Student: The target is CyaY, an iron-sulfur cluster assembly protein from Azotobacter vinelandii. The site is a face of its beta sheet and the adjoining loops.

Target: MSLTEARFHELIDDLQQNVEDVFEDSDLDVDLENSAGVLSVRFENGSQLILSRQEPLRQLWLAARSGGFHFDYDEAGGRWICDASGDSLGELLARVTLEQIGEELEFPEL

Starting antibody Fv: VH: QVTLVESGGGVVQPGRSLRLSCAFSGFSLSTSAVGVGWIRQAPGKGLEWVAHIYWEDDKYYNPALKSRFTISRDNSKNTLYLQMNSLRAEDTAVYFCARIYWSNDFLFDYWGQGTTVTVSS VL: DIQMTQSPSFLSASVGDRVSITCKASQDIKRYVAWYQQKPGKAPKLLIYYASYLQSGVPDRFSGSGSGTDFTLTISSLQPEDFATYYCQQYYSTPWTFGQGTKLEIK

Predicted complex (target, then binder):
Amino acid sequence: MSLTEARFHELIDDLQQNVEDVFEDSDLDVDLENSAGVLSVRFENGSQLILSRQEPLRQLWLAARSGGFHFDYDEAGGRWICDASGDSLGELLARVTLEQIGEELEFPEL
Amino acid sequence: QVTLVESGGGVVQPGRSLRLSCAFSGFSLSTSAVGVGWIRQAPGKGLEWVAHIYWEDDKYYNPALKSRFTISRDNSKNTLYLQMNSLRAEDTAVYFCARIYWSNDFLFDYWGQGTTVTVSS
Amino acid sequence: DIQMTQSPSFLSASVGDRVSITCKASQDIKRYVAWYQQKPGKAPKLLIYYASYLQSGVPDRFSGSGSGTDFTLTISSLQPEDFATYYCQQYYSTPWTFGQGTKLEIK
Repeated sequence: MSLTEARFHELIDDLQQNVEDVFEDSDLDVDLENSAGVLSVRFENGSQLILSRQEPLRQLWLAARSGGFHFDYDEAGGRWICDASGDSLGELLARVTLEQIGEELEFPEL
Repeated sequence: QVTLVESGGGVVQPGRSLRLSCAFSGFSLSTSAVGVGWIRQAPGKGLEWVAHIYWEDDKYYNPALKSRFTISRDNSKNTLYLQMNSLRAEDTAVYFCARIYWSNDFLFDYWGQGTTVTVSS
Repeated sequence: DIQMTQSPSFLSASVGDRVSITCKASQDIKRYVAWYQQKPGKAPKLLIYYASYLQSGVPDRFSGSGSGTDFTLTISSLQPEDFATYYCQQYYSTPWTFGQGTKLEIK
């Protein structure tokens, strides 16, 4: 692991703030809650996205309607990369949001 | 406290149908991050995944069983069902109901005691 | 379908021993393995998920390791209450499948 504990939490805090900003800047009616380092995005149709930090492996975990996704931070690319698919977090967030509520959102490079 | 209680098992002849129920408490299928499912265990054998369901009626089946088994739920009663048709001797097993939860990577974290189904002539 | 093969099928050990149970997947499943404990007449209990994460309430003498195709559950200091059958499960793809089980007897 190349990430220190402090840098890992800084990166997670930054990505969670970026995700909150995307939804807050949208015209979507969503309920955002960040508690104990876990970000929950609840959509009007009752579905949700949950972004949690998993310190032992320095991972971000995304729980979505279609399943659970696990991301490692790629220092060289400055992005979070899914261990199973190779998709970036931004790509996967856009995809699951479209699947769950039918909306096309753009996420920054995450 | 999370609990799950299965019922509806019994002895049936091959070719007949049976409906299992699972009454649960301590959680609700009102969120997309919670599900419930069925796992079975034949006598002296290991575990086999049967099916599971999420709040939005997203259903997933073991392909070997999908043609004969149907999962459903009644959210007003906090109850999960398994309809088993065209039963065969190899369906003889203890049938467990279990919760799926996001925080442990959508794995079966709480289980009922099981209900026994015996298919014999 | 992904097959999960456990070894050994039976294991006998003394209280205080370190024991290990292995599980081999028929294809690369990354870290998508869970481990369950089942005592006679009881439902299974989740111990480990994502190969190495300890479920809440599980004693830290239990640990999991591995990735790809080879996975190990280890009990660092065996206790009398650890007499049980242990199952691995893959959840990389449906159908979700379990190993055939390892029965651990305490001597």

Tutor: All structures and outcomes here are computed from models of the interface, not measured. Numbering is sequential along each chain; H: and L: mark the heavy and light chains, and target residues have no prefix.

Student: What about threonine in place of H:Tyr101 and tyrosine in place of L:Thr94? Neither original holds a steady target contact.

Tutor: Predicted affinity is essentially unchanged. The replacements make no steady contact either, and the starting design remains our template.

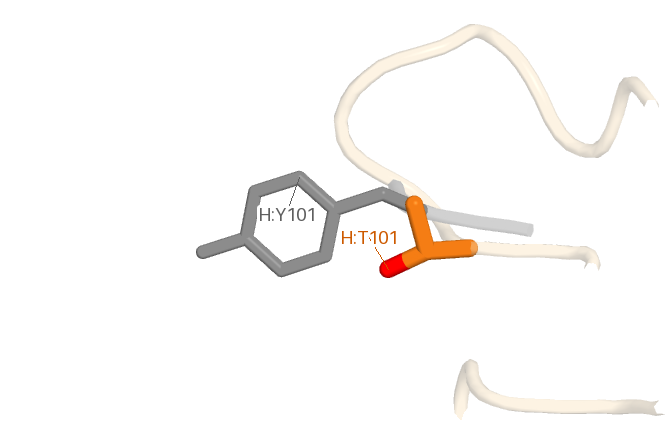
Threonine (orange) replaces H:Tyr101 (gray), with no target residue (blue in other close-ups) near enough to draw. Only one of the repeated predictions is pictured each time, with dashes for its possible hydrogen bonds; the text goes by what most predictions agree on, which may be fewer bonds.

Student: And tyrosine in place of H:Trp55, which grazes Asn45?

Tutor: That variant comes out level and is set aside. Tyrosine hydrogen-bonds to the Asn45 backbone and H:Thr31 meets Arg42, but L:Tyr50 loses its packing against Gln59, perhaps cancelling the gains.

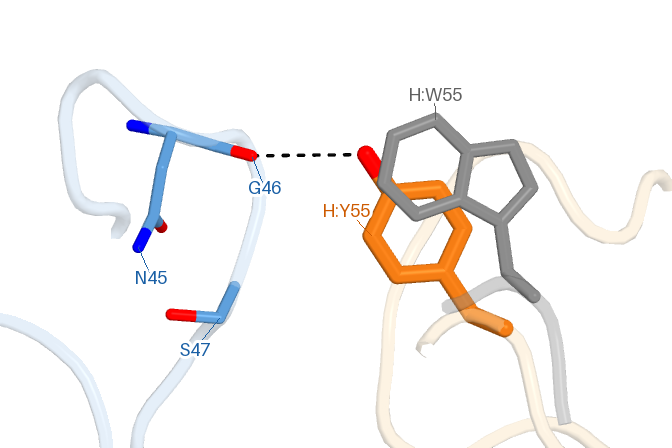
Tyrosine replaces H:Trp55 near Asn45, Gly46 and Ser47.

Student: Suppose tyrosine in place of the noncontacting L:Thr94 accompanies aspartate in place of H:Ser32, which rests against Ser47 and hydrogen-bonds to the Gln48 backbone?

Tutor: Predicted affinity increases, and both mutations enter the template. Aspartate only brushes Gln48, tyrosine has no steady partner, and the H:Thr31 backbone gains a hydrogen bond to Arg42. That bond may help, but neither mutation can be credited alone.

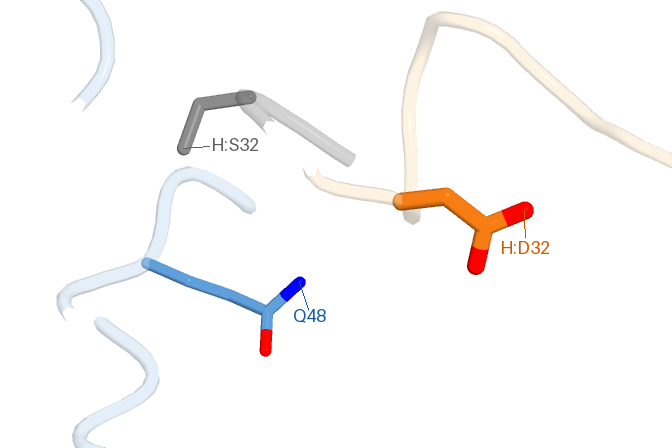
Aspartate replaces H:Ser32 near Gln48, with the old binder overlaid on the new pose.

Student: What of tyrosine in place of both H:Ala33, which lightly touches Gln48 and Ile50, and L:Lys30, which grazes Asp83 and Ala84?

Tutor: The pair is computed to be strongly unfavorable. H:Tyr33 hydrogen-bonds to Arg42 and Gln48, and L:Tyr30 to the Ala84 backbone. However, H:Thr31 loses its Arg42 bond, H:Trp55 its packing against Arg65, and L:Arg31 its contact with Leu57. The bulky rings may shift their neighbors.

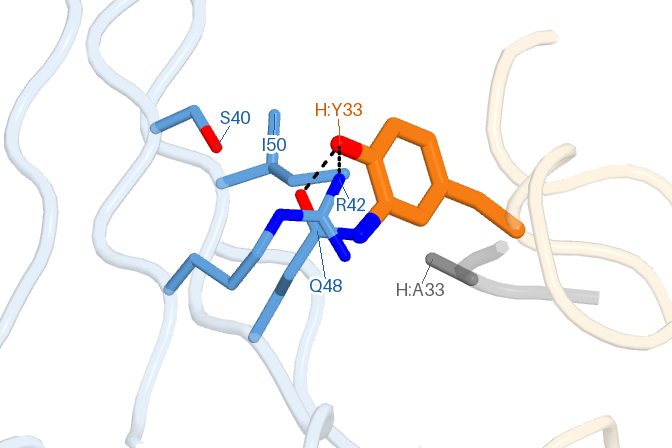
Tyrosine replaces H:Ala33 near Arg42, Gln48 and Ile50.

Student: Consider serine in place of H:Asp32, threonine in place of L:Tyr94 and tryptophan in place of L:Tyr53. The aspartate brushes Gln48, L:Tyr94 lacks a partner, and L:Tyr53 lies against Gln54, Pro56, Leu57 and Trp61.

Tutor: This falls far behind in the prediction. No reliable binding arrangement emerges, so the new contacts cannot be described.

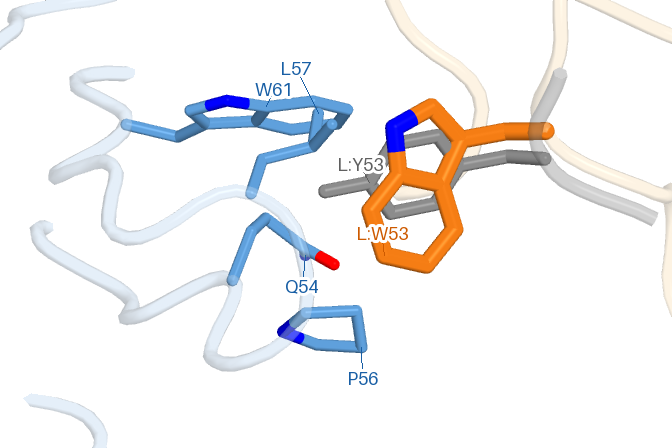
Tryptophan replaces L:Tyr53 near Gln54, Pro56, Leu57 and Trp61.

Student: And tryptophan in place of L:Tyr53 alone, against that same patch?

Tutor: Predicted affinity decreases sharply, again without a trustworthy pose. This mutation suffices for the loss, possibly because the larger double ring cannot fit where tyrosine does.

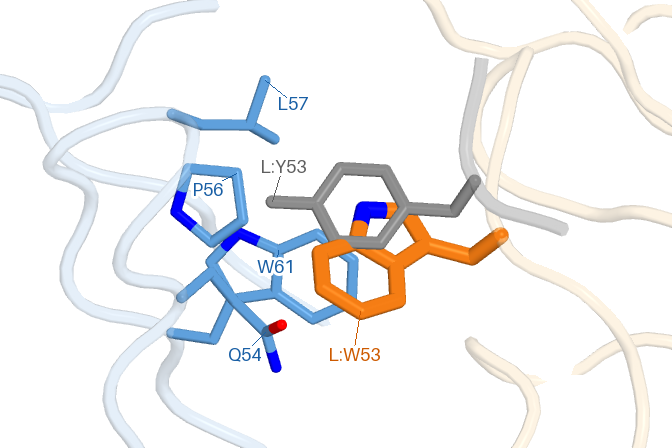
Tryptophan alone replaces L:Tyr53 beside Gln54, Pro56, Leu57 and Trp61.

Student: How about serine in place of H:Asp32, which brushes Gln48, with aspartate in place of H:Glu56, currently without a steady contact?

Tutor: Together they are expected to reduce affinity greatly. Serine meets Ser47 and aspartate forms a salt bridge with Arg65, so the contacts do not explain the loss.

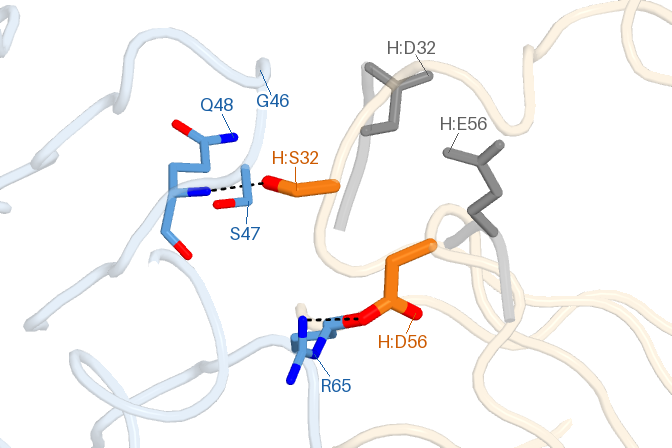
Serine replaces H:Asp32 and aspartate replaces H:Glu56 in an overlay showing Ser47, Gln48 and Arg65.

Student: What if serine in place of H:Asp32 comes instead with glutamate in place of the noncontacting H:Tyr101?

Tutor: That variant comes out slightly ahead in the prediction and becomes the template. Serine grazes Gln48 as aspartate does, and glutamate finds no steady partner, leaving the reason unclear.

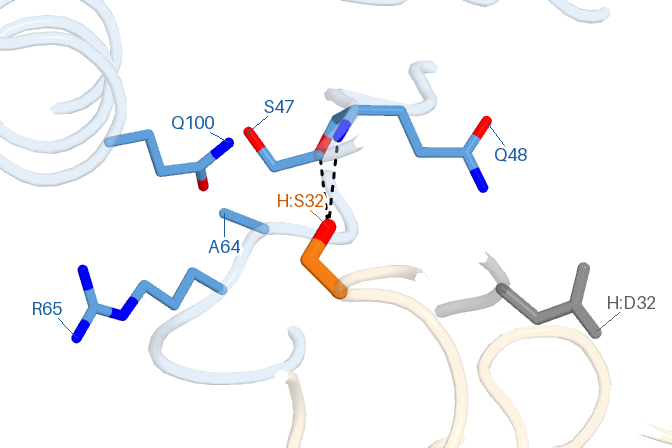
Serine replaces H:Asp32 in an overlay showing Ser47, Gln48 and Arg65.

Student: Take aspartate in place of H:Thr31, leucine in place of H:His52, threonine in place of H:Glu101 and glutamine in place of H:Ser103. Only H:Thr31 reaches the target, skimming Arg42 and Gln48.

Tutor: The set is expected to enhance affinity slightly, and all four join the template. Aspartate skims Gln48, while the others make no steady contact. The effect may be indirect, through loop shape or charge.

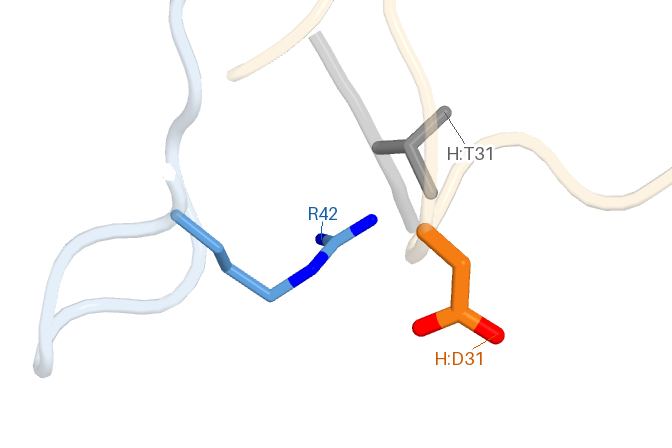
Aspartate replaces H:Thr31 in an overlay showing Arg42.

Student: What about methionine in place of H:Phe106, in the third heavy-chain loop? Its ring covers Ala63, Gly67 and Gly68.

Tutor: Predicted affinity decreases steeply. Methionine keeps only Gly67. Despite new contacts from H:Ser32 and H:Ala33, H:Tyr54 loses its Ala64 backbone bond, H:Trp55 leaves Ser47 and H:Trp102 leaves Val38. Alanine and glycine probably offer a flat surface better suited to a ring than a flexible chain.

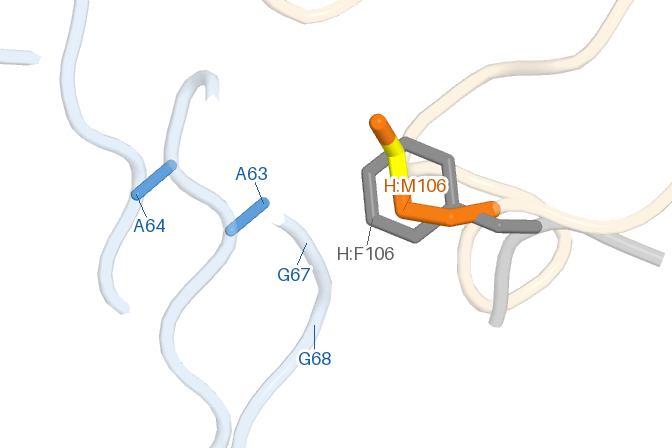
Methionine replaces H:Phe106 near Ala63, Gly67 and Gly68.

Student: And threonine in place of H:Asp31, asparagine in place of H:Ser32 and threonine in place of L:Tyr94? The first two originals graze Gln48; the third has no steady partner.

Tutor: This is computed to be unfavorable. Neither threonine holds a contact, while asparagine presses against Ser47 and Gln48 and hydrogen-bonds to the latter's backbone. Those contacts offer no clear explanation.

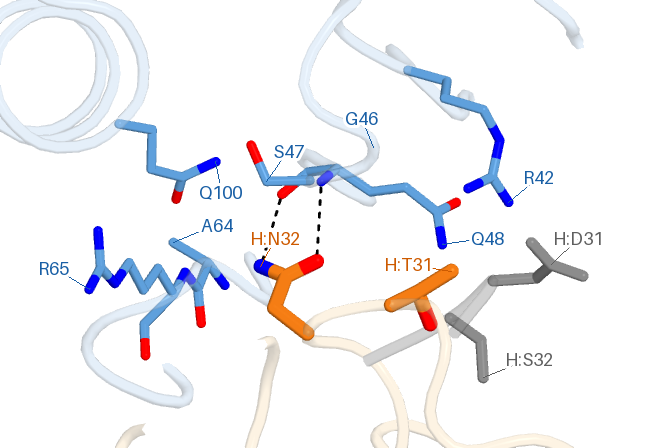
Asparagine replaces H:Ser32 and threonine replaces H:Asp31 in an overlay showing Arg42, Ser47 and Gln48.

Student: What does threonine in place of the noncontacting L:Tyr94 do by itself?

Tutor: Predicted affinity holds steady, and the template keeps tyrosine. Threonine makes no steady contact either, so the preceding loss probably involves the heavy-chain mutations.

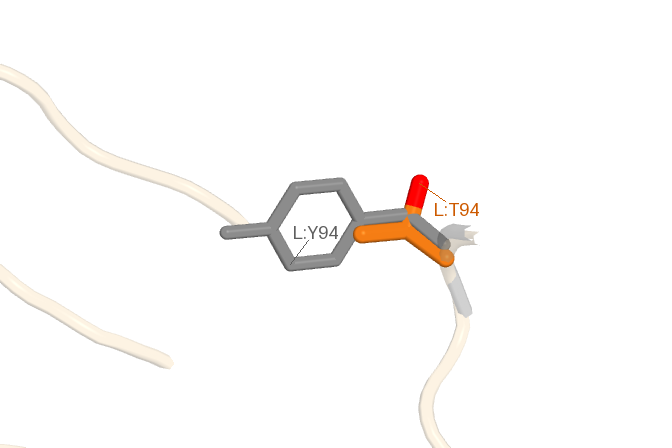
Threonine replaces L:Tyr94, with no target residue near enough to draw.

Student: And tryptophan in place of L:Tyr49, a framework residue lying against Trp61?

Tutor: It comes out far behind in the prediction. Tryptophan still meets Trp61, but L:Arg31 loses Leu57, H:Trp55 trades Ser47 for Ala63, and H:Tyr54 moves its hydrogen bond from the backbone of Ala64 to that of Arg65. The extra bulk may tilt the whole antibody.

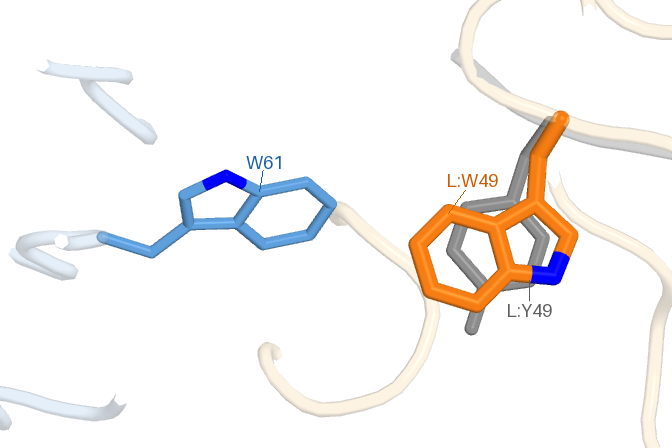
Tryptophan replaces L:Tyr49 beside Trp61.

Student: What of threonine in place of H:Asp31, valine in place of H:Ala33 and threonine in place of the noncontacting L:Tyr94? Both heavy-chain originals brush Gln48, and the alanine also Ile50.

Tutor: The combination is computed to be neutral, so the template stands. Valine nestles against Ile50, H:Thr31 skims Arg42, Gly46 and Gln48, and L:Thr94 has no partner. H:Ser32 gains a bond to the Gln48 backbone, but H:Trp102 loses Val38, perhaps an even trade.

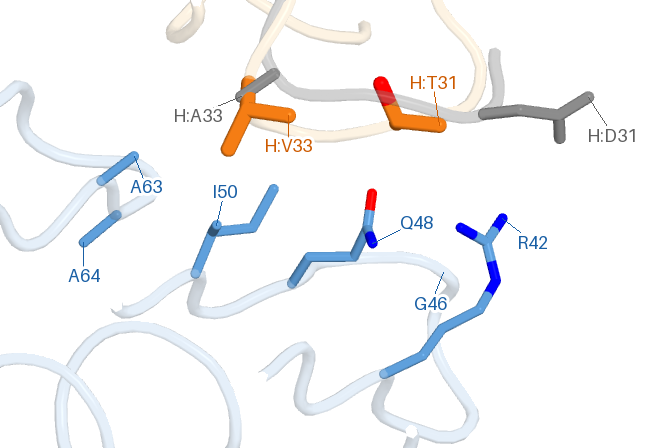
Valine replaces H:Ala33 and threonine replaces H:Asp31 near Arg42, Gln48 and Ile50.

Student: Which design is best overall?

Tutor: The one carrying H:Asp31, H:Leu52, H:Thr101, H:Gln103 and L:Tyr94. It comes out far ahead of the start in the prediction, with a confidently modelled interface.

Final design: VH: QVTLVESGGGVVQPGRSLRLSCAFSGFSLSDSAVGVGWIRQAPGKGLEWVALIYWEDDKYYNPALKSRFTISRDNSKNTLYLQMNSLRAEDTAVYFCARITWQNDFLFDYWGQGTTVTVSS VL: DIQMTQSPSFLSASVGDRVSITCKASQDIKRYVAWYQQKPGKAPKLLIYYASYLQSGVPDRFSGSGSGTDFTLTISSLQPEDFATYYCQQYYSYPWTFGQGTKLEIK

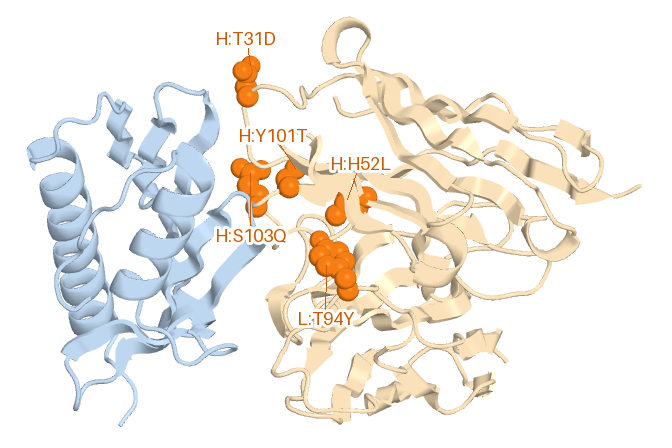
The final complex shows the target in pale blue, the binder in pale orange and the changed side chains as orange spheres.

Student: So what does this target want from a binder?

Tutor: The predictions favor aromatic rings spread across the sheet: L:Tyr49, L:Tyr50 and L:Tyr53 around Trp61, H:Phe106 over Ala63, Gly67 and Gly68, and H:Trp102 against Val38 and Ile50. Polar partners complete the modelled interface. H:Asp105 and L:Tyr32 hydrogen-bond to His70, and L:Tyr32 and L:Tyr50 to Asp83. The acidic H:Glu56 and H:Asp58 pair with Arg65, which H:Tyr54 and H:Trp55 flank.

The predictions disfavor tryptophan at L:49 or L:53, methionine at H:106, tyrosines together at H:33 and L:30, and aspartate at H:56 combined with serine at H:32. They favor preserving the central rings and varying peripheral positions, since added contacts alone do not reliably raise predicted affinity.